# Tuning a helical minibinder against a DUF4145 protein

A tryptophan, the only one in the sequence, sits at the edge of a helical binding surface on this DUF4145 domain-containing protein from Actinomycetes. The binder is a 67-residue miniprotein with two main helices. All structures and outcomes here were computed at the modelled interface, not measured.

Target: MSNAVPEKLRREHDEARKCYDSRAFTAAVVMVRRTLEGVCIEAGISERILVKSLKELQSRGMIDGRLADWAQELRVLGNEGAHYTGRPVSREDAVDALAFSEALLDYMFVLAAKFDEFKQRRAASSSDNAASQADAV

Starting binder: MSSMSKEEAREELRRLAEEFKRESPRRMERSLIALGLSPNSPRFKRNISFRKKIFGGFFGELMEEIR

Computed backbone of the complex, before any changes:
Amino acid sequence: MSNAVPEKLRREHDEARKCYDSRAFTAAVVMVRRTLEGVCIEAGISERILVKSLKELQSRGMIDGRLADWAQELRVLGNEGAHYTGRPVSREDAVDALAFSEALLDYMFVLAAKFDEFKQRRAASSSDNAASQADAV
Amino acid sequence: MSSMSKEEAREELRRLAEEFKRESPRRMERSLIALGLSPNSPRFKRNISFRKKIFGGFFGELMEEIR
Repeated sequence: MSNAVPEKLRREHDEARKCYDSRAFTAAVVMVRRTLEGVCIEAGISERILVKSLKELQSRGMIDGRLADWAQELRVLGNEGAHYTGRPVSREDAVDALAFSEALLDYMFVLAAKFDEFKQRRAASSSDNAASQADAV
Repeated sequence: MSSMSKEEAREELRRLAEEFKRESPRRMERSLIALGLSPNSPRFKRNISFRKKIFGGFFGELMEEIR
């Protein structure tokens, strides 16, 4: 997992993977749901319920509609896994949840961070050039 | 550092986005194999395809933003 991903989220993902390796598939998807909450918190979104947090993440343009739809499906799966009366979580469910969690973390923190850094460096360079011209008297 | 023209900045950003677009699916492939999926399985292919679509959409929006 890239170091651009916050350390707490990296640990959450690793723990979900350990659950999967031990065949604890319900626990793995519950951990992925926690990762969805953590992503929203790291993005500065603190709605009272996760469904609203994911909608806000999409509303801010931080994820597209397809990524948002899958995140909502995994939220539901994780909620089912957290409840005794929920449907059983399969190995295939856990695989899809872990694959999505990795993709979301890559998208949010690796790709977007590189883009933001590049945009900020470009803007700073342009400002420095303007300031240099103004100061050169 | 040195100043960059608008066109040079766009080309650099395009290059970085293309590199990430290639690198990220390869990382996912390794992760899916580690989870026990065969590269030929429908679930493996679906997860890779979905990831490519998501990043392809982001790349398209990025290029529009820097027009």

A script chose the changes, always to binder residues. Each step was built on and compared with the reference, the best design up to that point.

## Step 1: Leu35Asn + Arg43Pro

Leu35 lay against the target's Arg17, Tyr20, Val95 and Leu98, while Arg43 formed a salt bridge with target Asp96. Predicted engagement of the target waned, and the variant could not be placed reliably. Losing a hydrophobic contact, losing the bridge or putting proline in a helix could each be responsible.

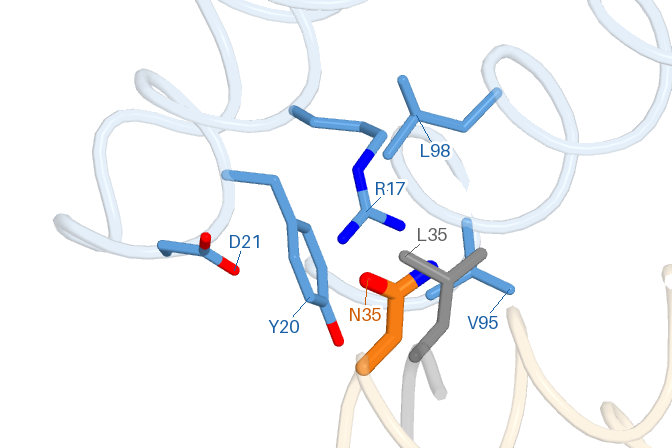
Leu35Asn near target Arg17, Tyr20, Val95 and Leu98, with the old side chain gray, the new one orange and target residues blue. In every panel, a dashed line is a polar contact in that particular model; only those that persist from model to model count as bonds in the text.

## Step 2: Met28Ile + Phe50Tyr

Met28 touched the target's Ala99, Glu102 and Ala103, and Phe50 nestled among its Arg66, Leu67, Trp70 and Phe100. The pair made predicted binding weaker. Ile28 had no consistent partner and Tyr50 retained only Trp70. The added hydroxyl may suit that largely greasy pocket poorly.

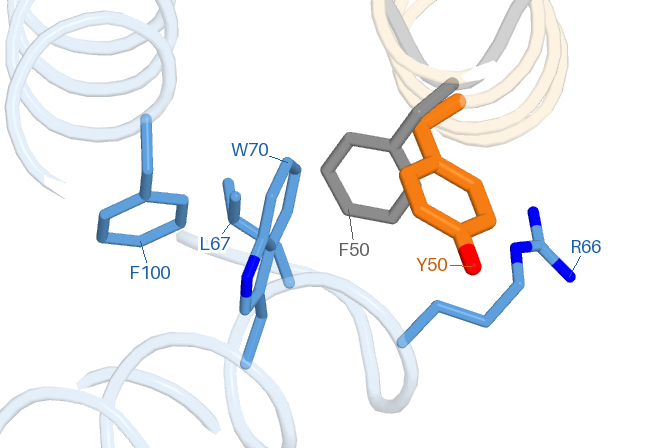
Phe50Tyr beside target Arg66, Leu67, Trp70 and Phe100.

## Step 3: Phe58Ala + Leu62Lys

Phe58 contacted target Tyr107, Leu111 and Phe115, and Leu62 also met Phe115. This variant gained predicted affinity and became the reference. Ala58 kept only Tyr107, while Lys62 still reached Phe115, probably through its hydrocarbon stem. A like-charge approach between binder Lys53 and target Arg66 disappeared, but the contacts do not clearly explain the gain.

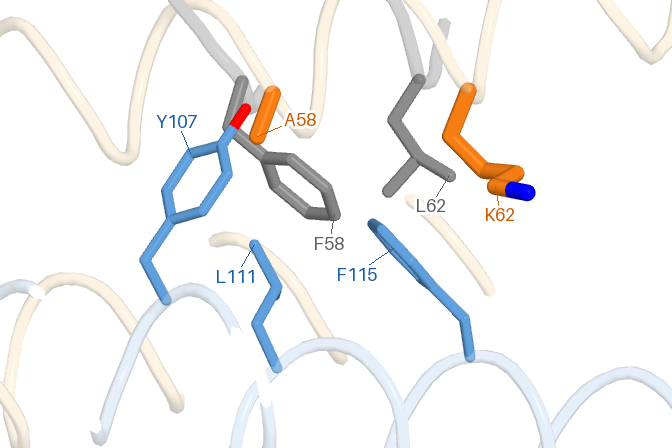
Phe58Ala + Leu62Lys facing target Tyr107, Leu111 and Phe115.

## Step 4: Ala9Leu + Phe20Ile + Leu35Tyr

Ala9 grazed target Phe118 and Arg122, Phe20 covered Val110, Leu111 and Lys114, and Leu35 occupied the Tyr20 patch. The modelled outcome was a decline. Leu9 made fuller contact and Tyr35 hydrogen-bonded to target Glu102, but Ile20 lost Val110 and Tyr35 lost Val95. The forfeited hydrophobic contacts may have outweighed the additions.

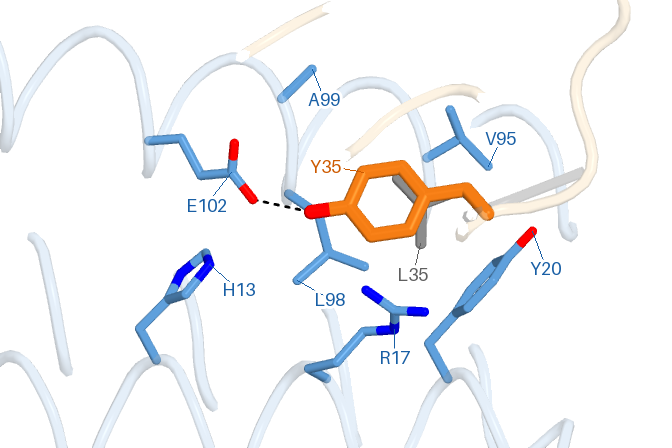
Leu35Tyr among target Arg17, Tyr20, Val95, Leu98 and Glu102.

## Step 5: Leu13Val + Leu32Ile

Leu13 rested on target Phe115 and Phe118, whereas Leu32 only brushed Val95 and Ala99. Predicted engagement fell sharply, leaving no dependable binding mode. Both replacements branch at the beta carbon, which helices tolerate less well, and valine may be too short for the two rings.

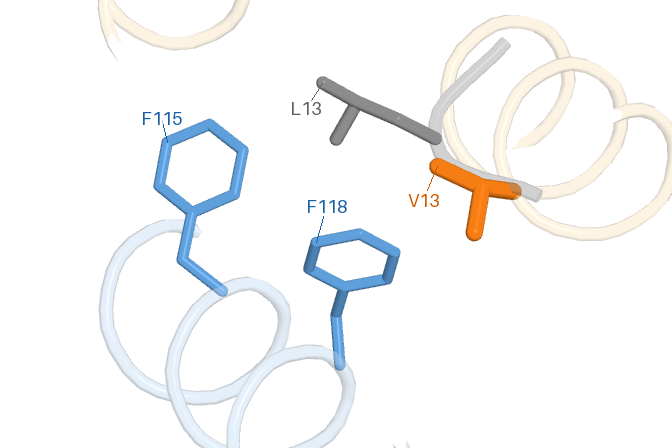
Leu13Val overlaid on the reference pose, by target Phe115 and Phe118.

## Step 6: Leu32Ala + Arg43Asp

Leu32 had its light contact with target Val95 and Ala99, and Arg43 lay along Glu92 and Asp96. These changes made predicted binding much weaker, and the arrangement became uncertain. Aspartate would face two target carboxylates, so repulsion is plausible, although shrinking residue 32 may also have mattered.

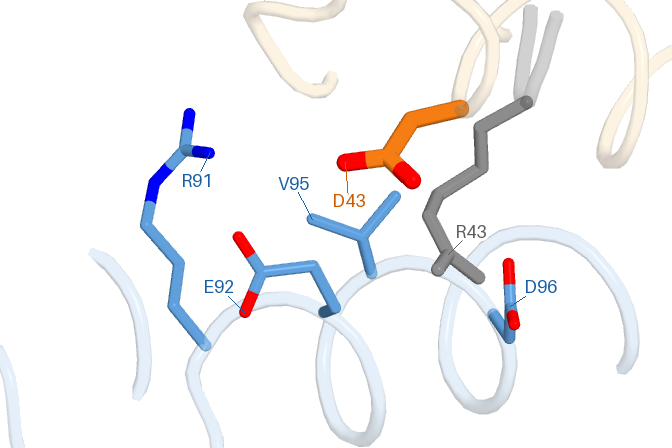
Arg43Asp overlaid on the reference pose, near target Glu92 and Asp96.

## Step 7: Phe20Trp + Ile54Glu

Phe20 sat over target Val110, Leu111 and Lys114, and Ile54 against Arg66, Leu67 and Tyr107. The variant suffered a large predicted affinity loss and had no trustworthy placement. Glutamate would bring charge into a mostly nonpolar site, and tryptophan might crowd its neighbours.

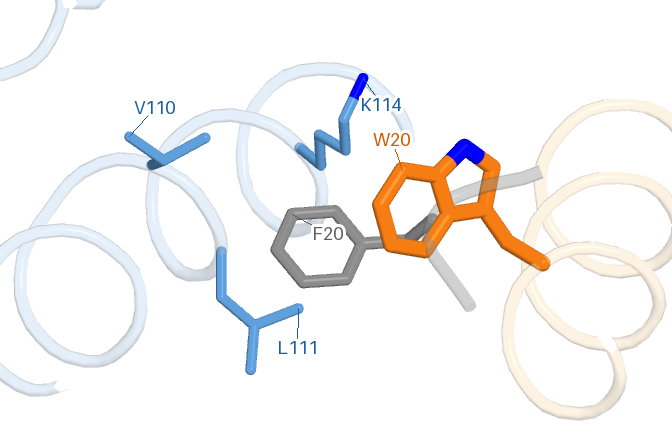
Phe20Trp overlaid on the reference pose, by target Val110, Leu111 and Lys114.

## Step 8: Glu23Pro + Arg43Trp + Ile54Phe

Glu23 skimmed target Lys114, Arg43 paired with Asp96, and Ile54 adjoined Leu67 and Tyr107. The computed result was a steep decline, with the complex poorly defined. A mid-helix proline, a missing salt bridge and extra bulk at 54 are all possible causes.

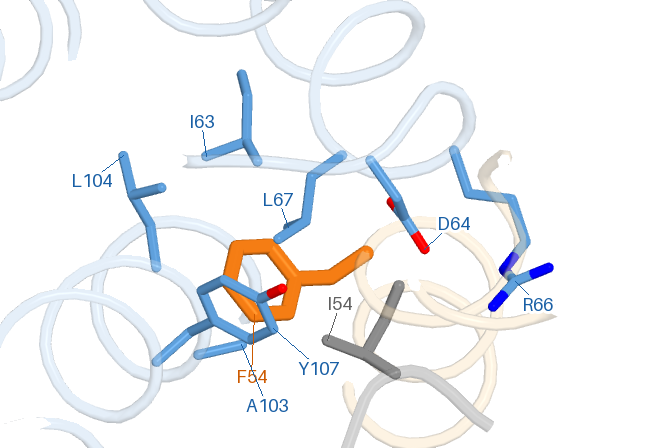
Ile54Phe overlaid on the reference pose, near target Arg66, Leu67 and Tyr107.

## Step 9: Ser3Ala + Gly57Ala

Ser3, in the binder's opening loop, touched target Asn129, while Gly57 had no regular partner. Predicted engagement intensified, and both changes were carried forward. Ala3 only grazed Asn129, as Ala57 did target Asp64 and Arg66. With contacts so faint, replacing glycine may have helped mainly by steadying the second helix.

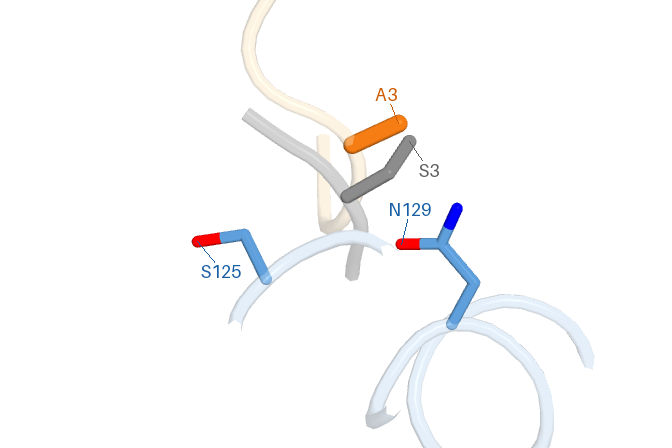
Ser3Ala beside target Ser125 and Asn129.

## Step 10: Ser24Asn + Ser31Arg + Leu35Met

Ser24 just reached target Asp106, Ser31 hydrogen-bonded to Glu102, and Leu35 filled the Tyr20 patch. The trio made predicted binding stronger and entered the reference. Asn24 hydrogen-bonded to Asp106, and Arg31 formed a salt bridge with Glu102. Met35 kept Arg17, Tyr20 and Leu98, adding a backbone hydrogen bond to target Arg91. Better pairing with the acidic residues probably helped, though no change was tested alone.

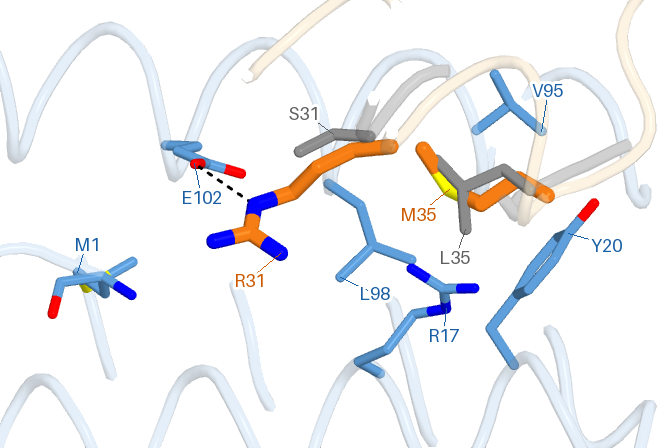
Leu35Met + Ser31Arg near target Arg17, Tyr20, Leu98 and Glu102.

## Step 11: Ala9Leu + Lys62His

Ala9 touched target Arg122, and Lys62 lay against Phe115. The variant lost a great deal of predicted affinity. Both new residues kept those partners and only binder Ala58's contact with Phe115 vanished, so the contacts leave the drop largely unexplained.

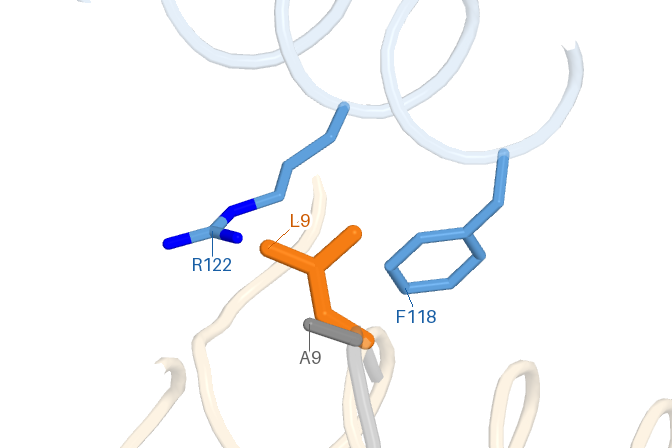
Ala9Leu next to target Phe118 and Arg122.

## Step 12: Ala3Glu + Glu12Arg

Ala3 lightly met target Ser125 and Asn129, while Glu12 leaned on Phe118 and formed a salt bridge with Arg121. The modelled outcome was a severe decline, without a credible docked position. The charge reversal at 12 is the likelier culprit, since it would set arginine against arginine.

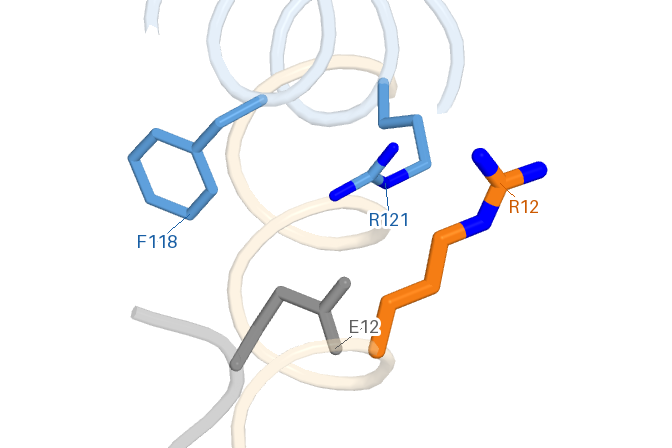
Glu12Arg overlaid on the reference pose, by target Phe118 and Arg121.

## Step 13: Lys6Pro + Met28Leu

Lys6 made no lasting target contact, and Met28 touched target Ala99 and Glu102. Predicted engagement increased, making this the new reference. Pro6 stayed off the interface and Leu28 touched only Ala99. Binder Arg51 gained a salt bridge to Glu102 and a hydrogen bond to Ala99's backbone, perhaps because leucine left it room. Proline is also often tolerated at the start of a helix, as here.

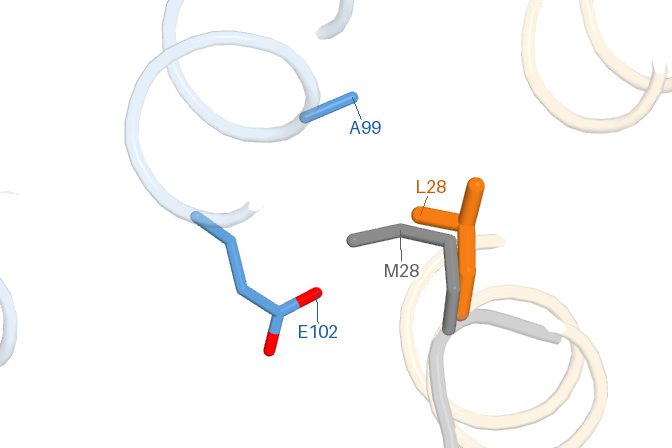
Met28Leu beside target Ala99 and Glu102.

## Step 14: Phe44His + Lys62Ala

Phe44 had no stable target partner, while Lys62 contacted target Phe115. The pair made predicted binding far weaker, and no reliable complex emerged. Alanine probably cannot reach Phe115, and histidine at 44 might disturb the binder's own fold.

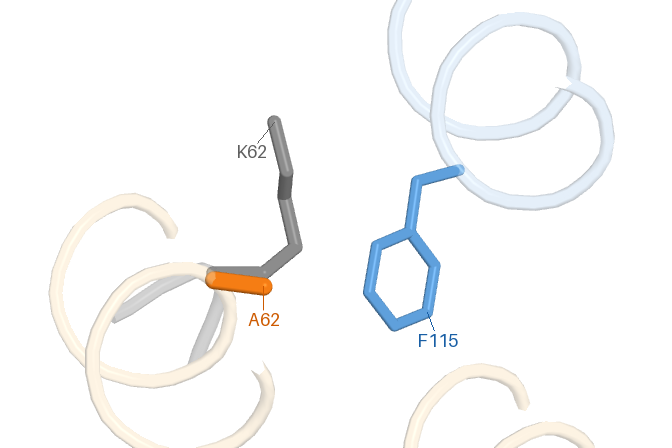
Lys62Ala opposite target Phe115.

## Step 15: Arg26Gly + Asn47Leu

Arg26 did not consistently touch the target, whereas Asn47 hydrogen-bonded to target Asp96. Predicted affinity dropped heavily. Leu47 touched Asp96 and Ala99 without that bond, the binder shifted, and its Glu12 lost the bridge to target Arg121. Either the missing polar anchor or a helix loosened by glycine could account for this.

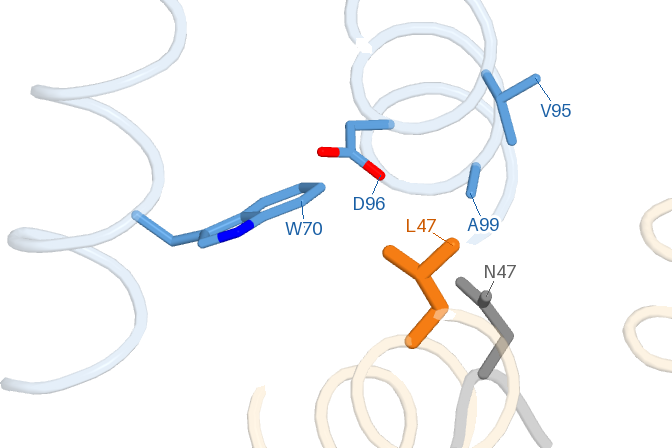
Asn47Leu near target Trp70, Val95, Asp96 and Ala99.

## Step 16: Ala3Val + Leu16Lys

Ala3 contacted target Asn129, and Leu16 rested against Lys114. The computed outcome was a large decline, with the binder's position left in doubt. Lys16 would place a positive charge beside the target's lysine, a likely source of repulsion.

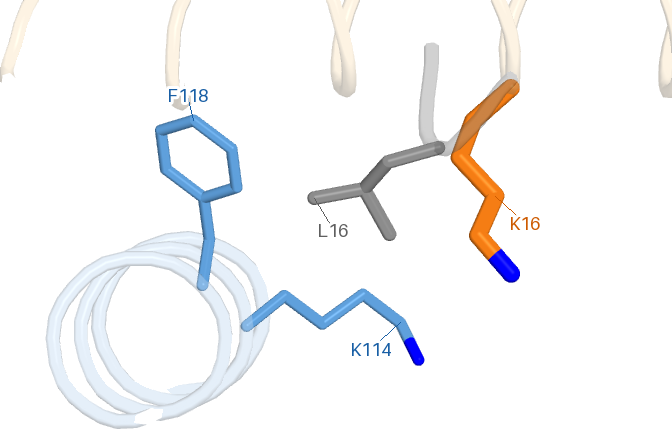
Leu16Lys overlaid on the reference pose, by target Lys114 and Phe118.

## Step 17: Arg26Gly + Arg51Tyr

Arg26 again lacked a steady partner, while Arg51 bridged target Glu102 and Asp106 and hydrogen-bonded to Ala99's backbone. Predicted engagement waned drastically, and the models gave no convincing placement. Tyrosine cannot reproduce that charged network, but Arg26Gly, shared with step 15, may have contributed.

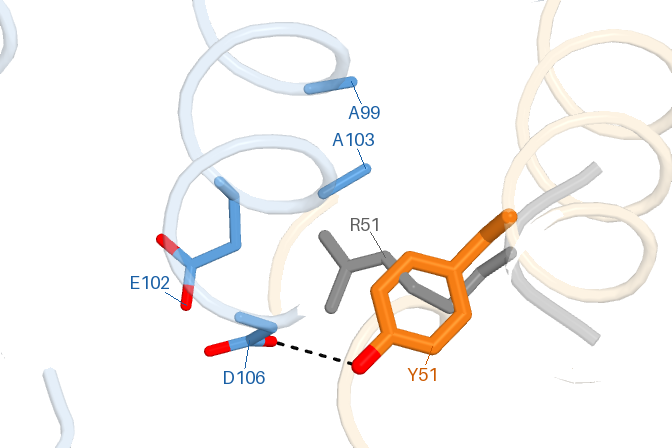
Arg51Tyr overlaid on the reference pose, near target Ala99, Glu102, Ala103 and Asp106.

## The resulting design

The best design came from step 13 and carried the changes of steps 3, 9, 10 and 13. Its predicted binding was far better than the starting binder's, and its interface was modelled with confidence.

Final binder: MSAMSPEEAREELRRLAEEFKRENPRRLERRLIAMGLSPNSPRFKRNISFRKKIFGAAFGEKMEEIR

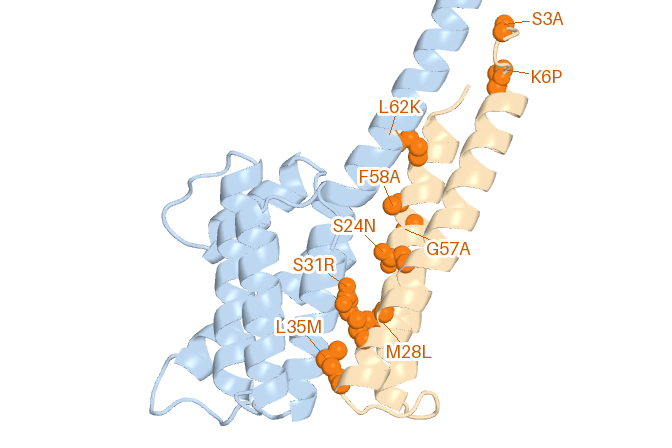
The final complex, with the target pale blue, the binder pale orange and side chains that differ from the start as orange spheres.

## What this target wants

Because changes always came in groups, the preferences at single positions are inferences.

The predictions favor positive charges and hydrogen-bond donors along the target's acidic stripe. Binder Arg43 and Asn47 served Asp96, while Asn24, Arg27, Arg31 and Arg51 shared Glu102 and Asp106. Near target Arg121, they favor an acid at binder position 12.

On the nonpolar patches, they favor well-fitted hydrophobic side chains: binder Phe50 by target Trp70 and Phe100, Ile54 by Leu67 and Tyr107, Phe20 and Phe55 by Leu111, and Leu13 by Phe118. Methionine at 35 suited target Tyr20, leucine at 28 suited Ala99, and lysine at 62 reached Phe115. Bulk was not always needed, as alanine served at 58.

The predictions argue against facing the target with like charges at 12, 16 or 43, making hydrophobic anchors polar, enlarging Ala9, and introducing glycine or proline in mid-helix.